# Reshaping a minibinder against peptidyl-prolyl cis-trans isomerase B

The surface covered by the binder was a patch of strands and loops, with some helix, on peptidyl-prolyl cis-trans isomerase B from Eubacteriales. It mixed aromatic and charged side chains, and the 91-residue binder met it with two helices, a strand and loops. All structures and binding changes here came from computation, with nothing measured at the bench.

Target sequence: MSEHPMLTIIMQDHQKMHFELYPEYAPASVSGFLRMVETHAYDGMSVARIVPDFVWQPWYDENKMPEMYHYVMEAETPFNGFKQNTLPLKRYTLALAGDGEHLSSPACFFIVAGDHCEERLNGRFAGIGRMVEGMAVFEALMQAPLRALPSPTDGVLINEPVFPQVIETIDFNLEGFQLVECPVFLP

Starting binder: MSEAERLIALIRRILRNPRARAQFDESLERVERGSPEDGGTVEVEIEVEPGRTIRIPVPARGEASLEEILRIILRAIIFVLFFPEDEDADR

The two are predicted to dock like this:
């Protein structure tokens, strides 16, 4: 059977998206991400940014996880010298957020939502898995009405859903995968 | 090391560009001096990537601890770095 962890994102309205994770491409990233899931770090997190034909991205809930944004790691990407991660960042790929150069975060992810993203994303962001079920749920989330709001950074606007999209929780099964160390930068 | 020293080290490790580090250092010096007029805020400006600048008001040292101020700066840096940029027509 599969030796890939299986992951389910459960939205607050009880709709589900199912993913297969690929530790062979990014073992530390998958492990760090799953440890964040185990601590319920994503429970109650809302979608902060939807960019049509590009990404769907939750953001930190400072009230639940005020130090979550401190979790920065060396990116498991070819651009950062990690040639093992060749997972293409296609529509429905689950990836860790990062700076597109050297940094990644096990505490911040996005889902690729466009068919023409590979040129921009491949090799720069750590893909960790793919959606295998729930694509209709995801497409409905991507079509929600958006509003442009000021970000915490002056002069930067973000497109957030008009009606909150909230992660209830994330479940997973390791399917025989053994978690490995995820070295993070901490204060 | 104090919490503030650890946060400074983390920020400098994240800011790989020497220019951005220098801007961060300059911002900390202005924060330590404060503003005698209002005493309330200092504007922090750091070009974290070419063309992507944070510009945020933070409390002056008399209004908040250095740790609180550093956390505000760190959140702004991480926000800019970790939202992949798109060429959106509504910009």

Every swap was made in the binder, and each mutant was compared with the baseline, the best design up to that point.

## 1. p.Arg75Thr and p.Phe82Arg

Both sites lay in the binder's third helix. Arg75 formed a salt bridge with target Glu62 and leaned on Tyr69, while Phe82 nestled among target Val72, Ala97, Gly98 and Leu103 to Ser105. The pair was predicted to destabilize the complex severely, and no reliable binding mode emerged. Burying a charge in that largely nonpolar pocket was a plausible cause, though the swaps were not separated.

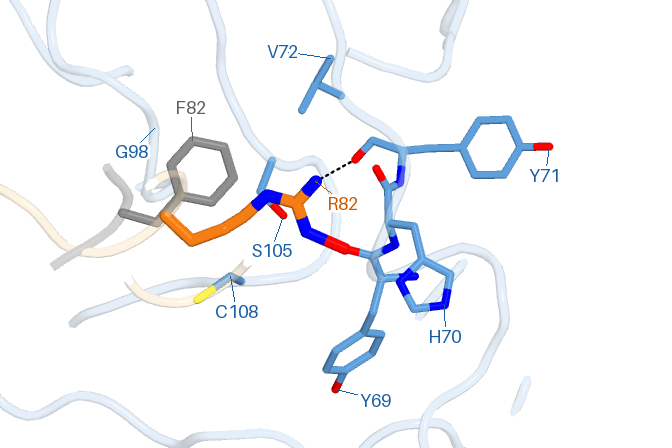
The p.Phe82Arg site near target Tyr69, Val72 and Cys108, with the old side chain gray, the new one orange and target residues blue. These views use one predicted model apiece and draw its polar contacts as dashes; some don't hold up in repeat predictions, and the text doesn't count them.

## 2. p.Glu49Ala and p.Phe79Glu

Binder Glu49, in the first strand, grazed target Asp99. Phe79, in the third helix, rested against target Trp59, Ser151, Pro152 and Ile158. Predicted stability was essentially unchanged, and the baseline stayed. Ala49 made no lasting contact and Glu79 kept only Pro152, but binder Arg16 gained a salt bridge to target Glu74, perhaps offsetting the lost packing.

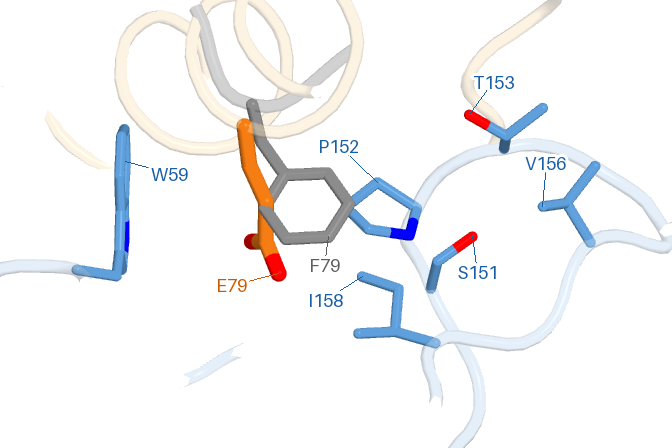
The p.Phe79Glu site beside target Trp59, Pro152 and Ile158.

## 3. p.Arg75His and p.Asp86Asn

Binder Arg75 paired with target Glu62. Asp86, in the loop after the third helix, paired with target Arg120 and touched Val51 and Phe54. These swaps were predicted to stabilize the complex, and both entered the baseline. His75 still packed against Glu62 and Tyr69, while Asn86 kept Phe54 and hydrogen-bonded to Arg120. Neither salt bridge seemed essential, although the contacts did not explain the gain.

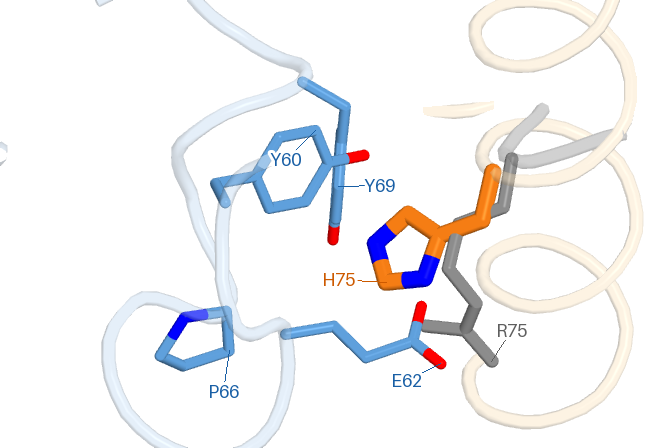
The p.Arg75His site with target Tyr60, Glu62 and Tyr69.

## 4. p.Pro84Glu

In the binder's loop, Pro84 lay against target Phe54, Phe110 and Phe125, its backbone hydrogen-bonded to Arg49. The mutant was predicted to destabilize the complex and was dropped. Glu84 bonded instead to target Ser151 and Thr153, and the binder's second strand lost backbone bonds to target Pro152 and Asp154. A flexible, charged residue probably made a poor substitute for a rigid ring among aromatics.

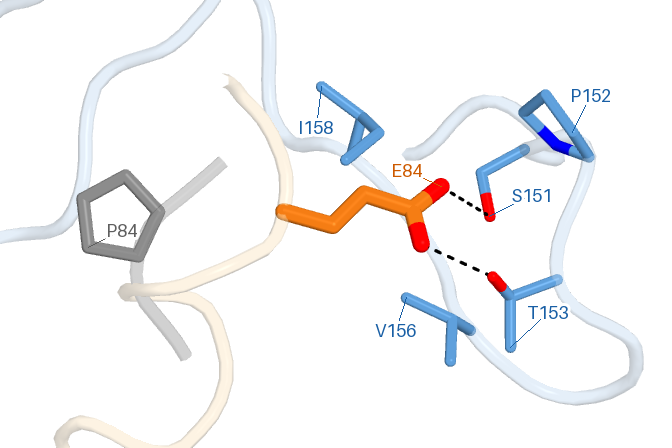
An overlay of the p.Pro84Glu site near target Ser151 and Thr153.

## 5. p.Thr53Arg and p.His75Arg

Binder Thr53, in the second strand, shared a backbone hydrogen bond with target Asp154, and His75 touched target Glu62 and Tyr69. The model predicted destabilization, so neither swap was kept. Arg53 added a salt bridge to Asp154, but Arg75 touched only Tyr69, and binder Leu7 and Leu10 lost target Tyr69 and Leu186, respectively. The lost packing may have outweighed the new charge pair.

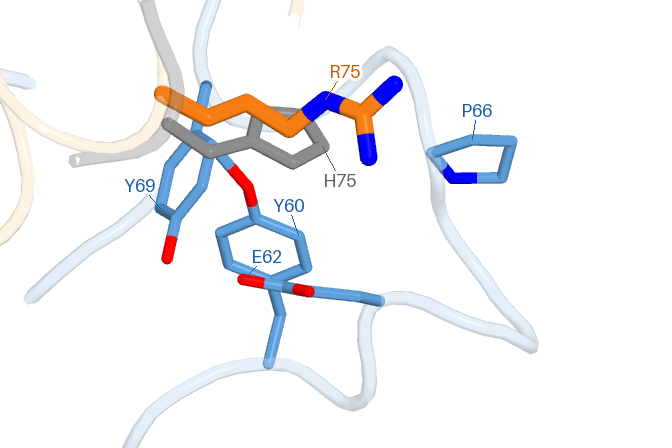
The p.His75Arg site with target Glu62 and Tyr69.

## 6. p.Glu85Gln and p.Asn86Gln

Both binder loop residues hydrogen-bonded to target Arg120, Glu85 through a backbone bond, and Asn86 also touched target Phe54. Together the swaps were predicted to destabilize the complex, and they were discarded. Gln85 kept its bond, whereas Gln86 retained only Phe54, and the binder's second strand lost its backbone pairing. The longer amide at 86 may have fitted less well.

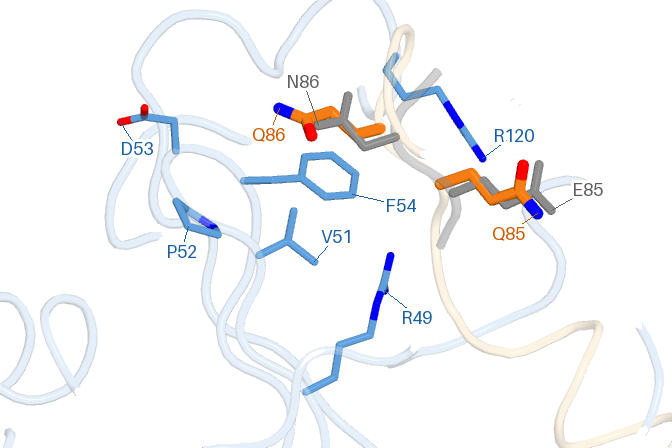
The p.Glu85Gln and p.Asn86Gln sites near target Phe54 and Arg120.

## 7. p.Phe82His and p.Glu87Asp

Binder Phe82 filled its pocket, now including target Trp59, while Glu87 in the loop just brushed target Arg120. A large destabilization was predicted, with no trustworthy placement of the binder. Given how little Glu87 touched, the smaller, more polar ring at 82 was the likelier cause.

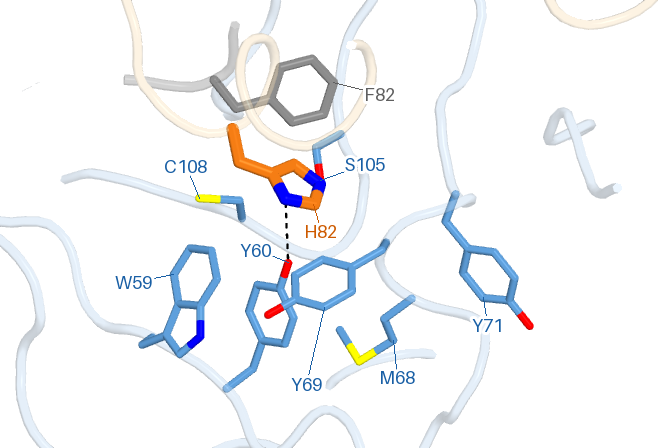
The p.Phe82His site among target Trp59, Met68 and Cys108.

## 8. p.Glu85Gly

Binder Glu85 met the target through its backbone bond to Arg120. This single swap was predicted to stabilize the complex and joined the baseline. The binder shifted, leaving Gly85 in faint contact with target Arg49 and Val156 to Ile158. The second strand's backbone pairing went, but binder Arg13 and Arg52 gained salt bridges to target Glu74 and Asp154, and binder Ile14 gained a backbone bond to target His102. Glycine's freedom probably let the loop settle differently.

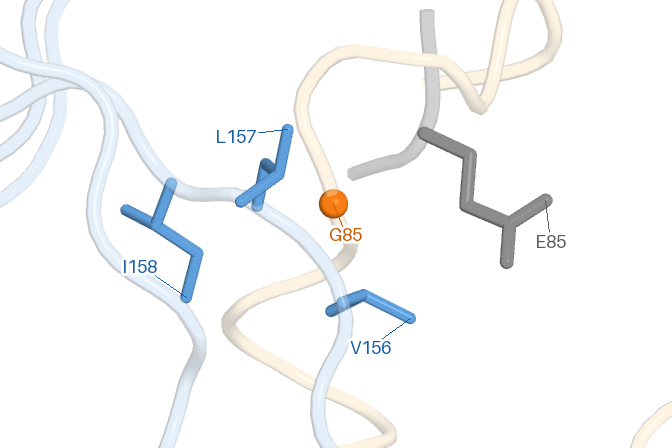
An overlay of the p.Glu85Gly site beside target Val156, Leu157 and Ile158.

## 9. p.Arg13Ile and p.Gly85Asp

In the binder's first helix, Arg13 paired with target Glu74 and lay on Phe185. Gly85 only skimmed the target. The prediction was a sharp destabilization, and the baseline stood. Ile13 kept Phe185 without the salt bridge, Asp85 made only glancing contacts, and the binder moved, taking its Leu7 and Leu10 off target Tyr69. Either the lost charge pair or a less pliable loop could have been responsible.

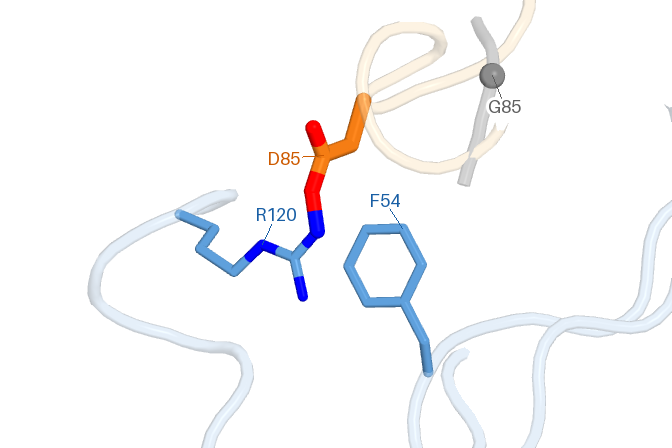
An overlay of the p.Gly85Asp site near target Phe54 and Arg120.

## 10. p.Phe82Ser

Binder Phe82 touched target Trp59, Met68, Ala97, Gly98 and Leu103 to Ser105, with a backbone bond to Gln57. On its own, this swap was predicted to destabilize the complex greatly. Ser82 kept the bond but packed only against target Trp59 and Cys108, and the binder shifted, losing first-helix contacts. The pocket apparently needed nonpolar bulk, which a backbone bond could not replace.

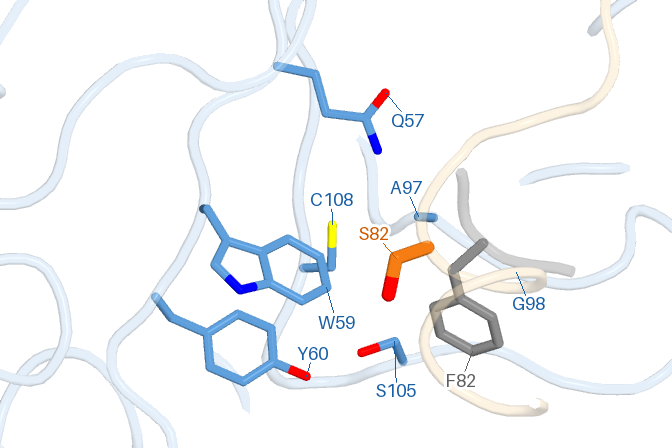
The p.Phe82Ser site among target Gln57, Trp59 and Cys108.

## 11. p.Leu74Ala and p.Asp90Ser

Binder Leu74, in the third helix, rested on target Tyr69, and Asp90, near the C-terminus, grazed target Arg120. The complex was predicted to be stabilized, and both swaps were carried forward. Ala74 still reached Tyr69, Ser90 had no persistent partner, and binder Ile14 picked up target Phe185. Less bulk against Tyr69 may have let the helices seat better, but neither swap was tested alone.

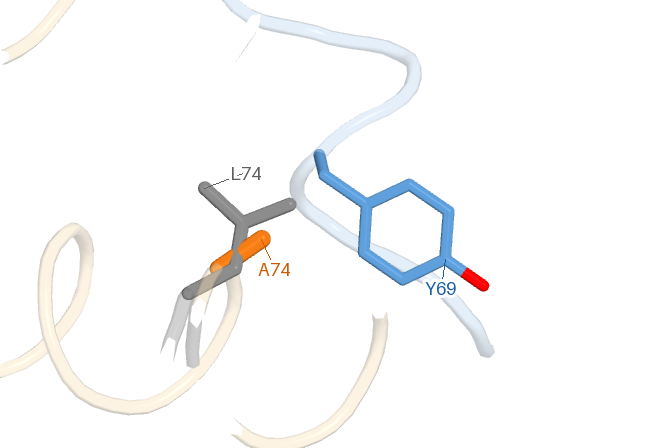
The p.Leu74Ala site against target Tyr69.

## 12. p.Val80Ala and p.Phe82Gly

In the binder's third helix, Val80 touched target Thr153 and Asp154, and Phe82 occupied its pocket. The mutant was predicted to destabilize the complex drastically and yielded no credible docked structure. Glycine would empty the pocket and weaken the helix, though trimming Val80 may have added to the cost.

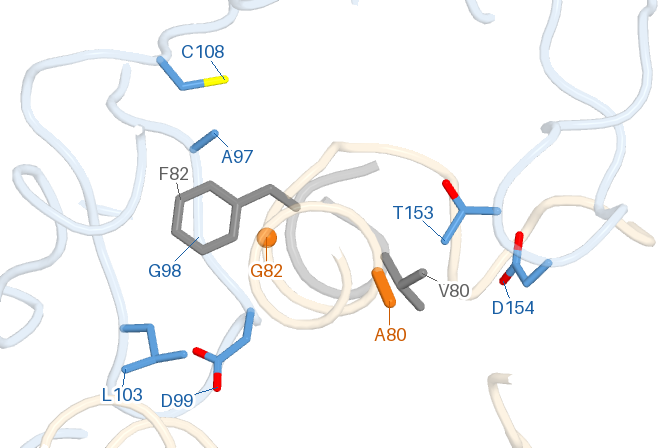
An overlay of the p.Val80Ala and p.Phe82Gly sites near target Ala97, Leu103 and Thr153.

## 13. p.Phe79Gln and p.Leu81Asn

Binder Phe79 lay against target Trp59 and Thr153, and Leu81, in the same helix, against target Asp99. Marked destabilization was predicted. Gln79 touched Trp59 and Pro152, and Asn81 kept Asp99, but the binder shifted and its Arg52 lost the salt bridge to target Asp154. Since glutamate at 79 had been tolerated, suspicion fell on asparagine, a poor helix former, although the baseline had changed since then.

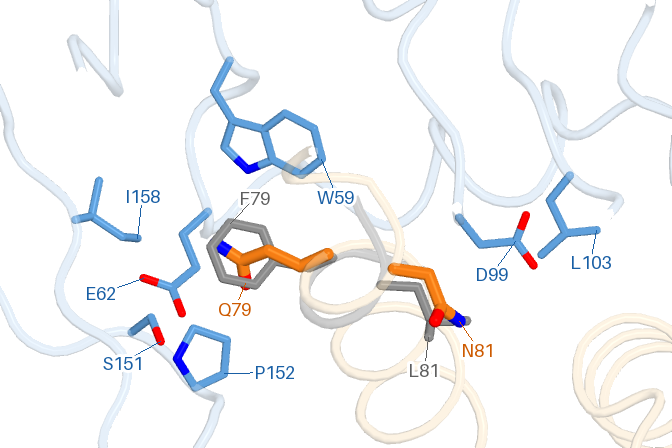
The p.Phe79Gln and p.Leu81Asn sites near target Trp59, Asp99 and Pro152.

## 14. p.Arg52Phe and p.Pro84Tyr

Binder Arg52, in the second strand, paired with target Asp154, while Pro84 packed against and hydrogen-bonded to target Arg49. The swaps were predicted to destabilize the complex heavily. Phe52 lay on target Thr153, Tyr84 turned to target Ser151 and Val156, and the displaced binder lost first-helix packing. Giving up both polar links probably contributed.

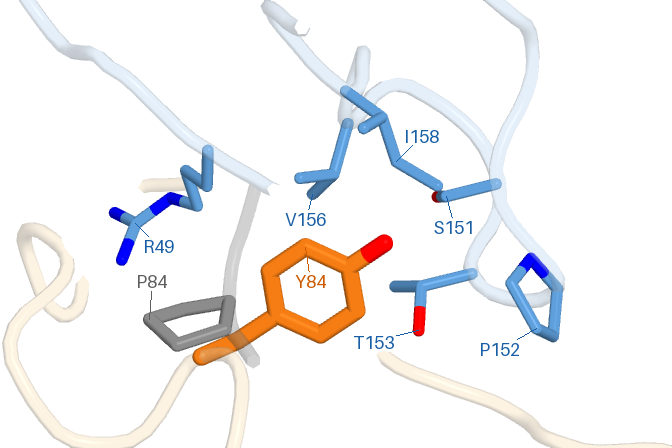
The p.Pro84Tyr site near target Arg49, Ser151 and Val156.

## 15. p.Ile54Asn

Ile54, in the binder's second strand, packed against target Asp154. The predicted destabilization was large, and the binder could not be placed with confidence. So modest a contact hardly explained this. Isoleucine favors strands and may also have supported the binder's own fold.

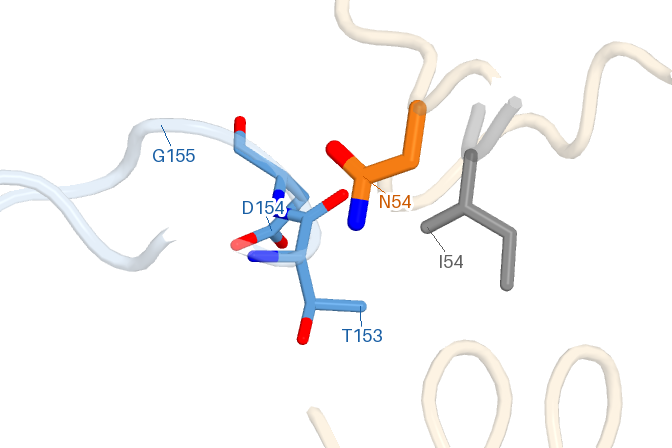
An overlay of the p.Ile54Asn site beside target Thr153, Asp154 and Gly155.

## 16. p.Pro84Phe and p.Gly85Glu

In the binder's loop, Pro84 held target Arg49, and Gly85 lightly touched that residue and Val156 to Ile158. This combination was predicted to destabilize the complex and was set aside. Phe84 reached target Phe54, Val55, Phe110 and Phe125, and Glu85 met Val156, but binder Phe82 and Phe83 both lost target Cys108. The loop's shape seemingly mattered more than extra aromatic packing.

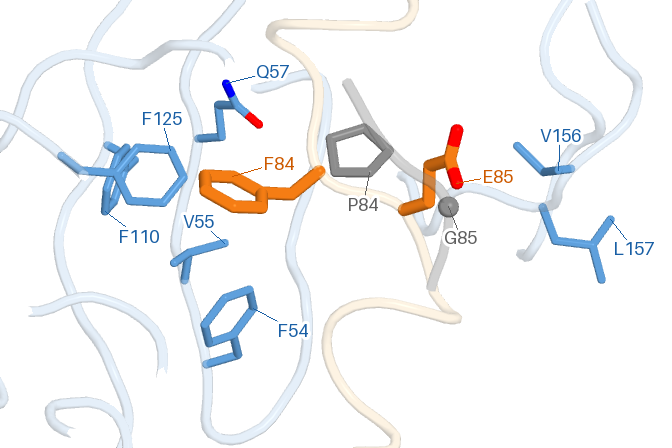
The p.Pro84Phe and p.Gly85Glu sites near target Phe54, Phe110 and Val156.

## 17. p.Phe83Tyr and p.Pro84Val

Binder Phe83, opening the loop, sat against target Arg49, Gln57, Trp59 and Cys108, with Pro84 next to it on Arg49. Again the swaps were predicted to destabilize the complex, leaving the baseline in place. Tyr83 traded Gln57 and Cys108 for Ile158, and Val84 reached the target's phenylalanines, but binder Asn86 lost a backbone bond to target Leu157. The added hydroxyl or the missing proline ring may have disturbed the loop.

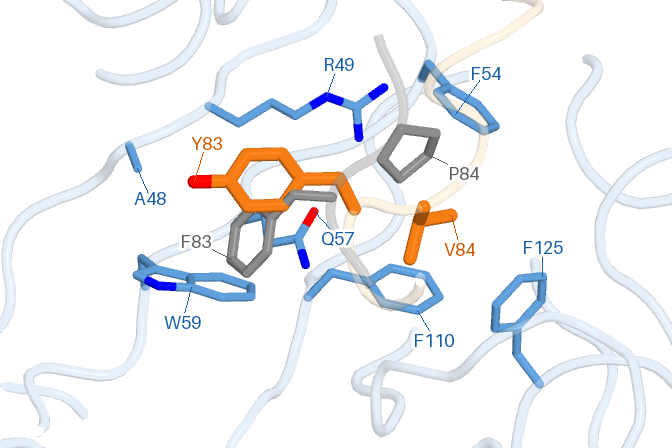
The p.Phe83Tyr and p.Pro84Val sites among target Arg49, Trp59 and Phe110.

## What this target wanted

The best design was mutant 11, carrying p.Leu74Ala, p.Arg75His, p.Glu85Gly, p.Asp86Asn and p.Asp90Ser. It was predicted to form a far more stable complex than the starting binder, with a confidently modelled interface.

Final binder: MSEAERLIALIRRILRNPRARAQFDESLERVERGSPEDGGTVEVEIEVEPGRTIRIPVPARGEASLEEILRIIAHAIIFVLFFPGNEDASR

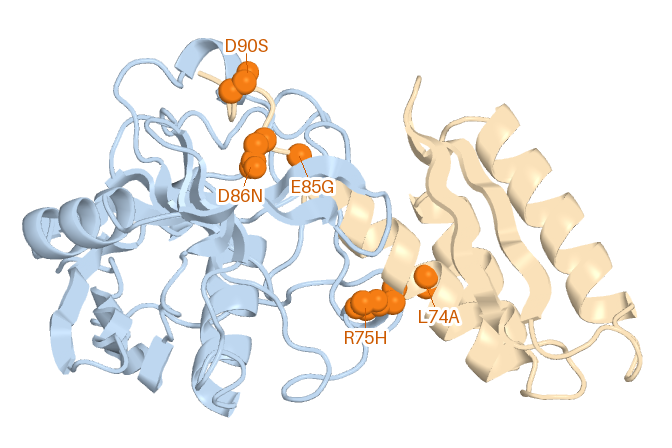
The final complex, with the target pale blue, the binder pale orange and side chains that differ from the start as orange spheres.

The predictions favored a large nonpolar ring at binder position 82, in the pocket lined by target Met68, Ala97, Gly98, Leu103 and Cys108. In the following loop they favored Phe83 against target Trp59, a rigid Pro84 on target Arg49, a flexible Gly85, and Asn86, whose final partners were target Leu157 to Asn159. Binder Ile54 was also worth preserving.

Around this core, the preferred design set a small Ala74 on target Tyr69 and His75 on target Tyr60 and Glu62, with binder Arg13 and Arg52 pairing with target Glu74 and Asp154. Those preferences rested on combined swaps. Binder Leu7, Leu10 and Ile14 together covered target Tyr69, Phe185 and Leu186, but were never varied.

The predictions argued against small or polar residues at binder position 82, asparagine at 54, replacing Pro84 and restoring a side chain at 85. New salt bridges or aromatic contacts were no guarantee of a predicted gain when packing was lost elsewhere.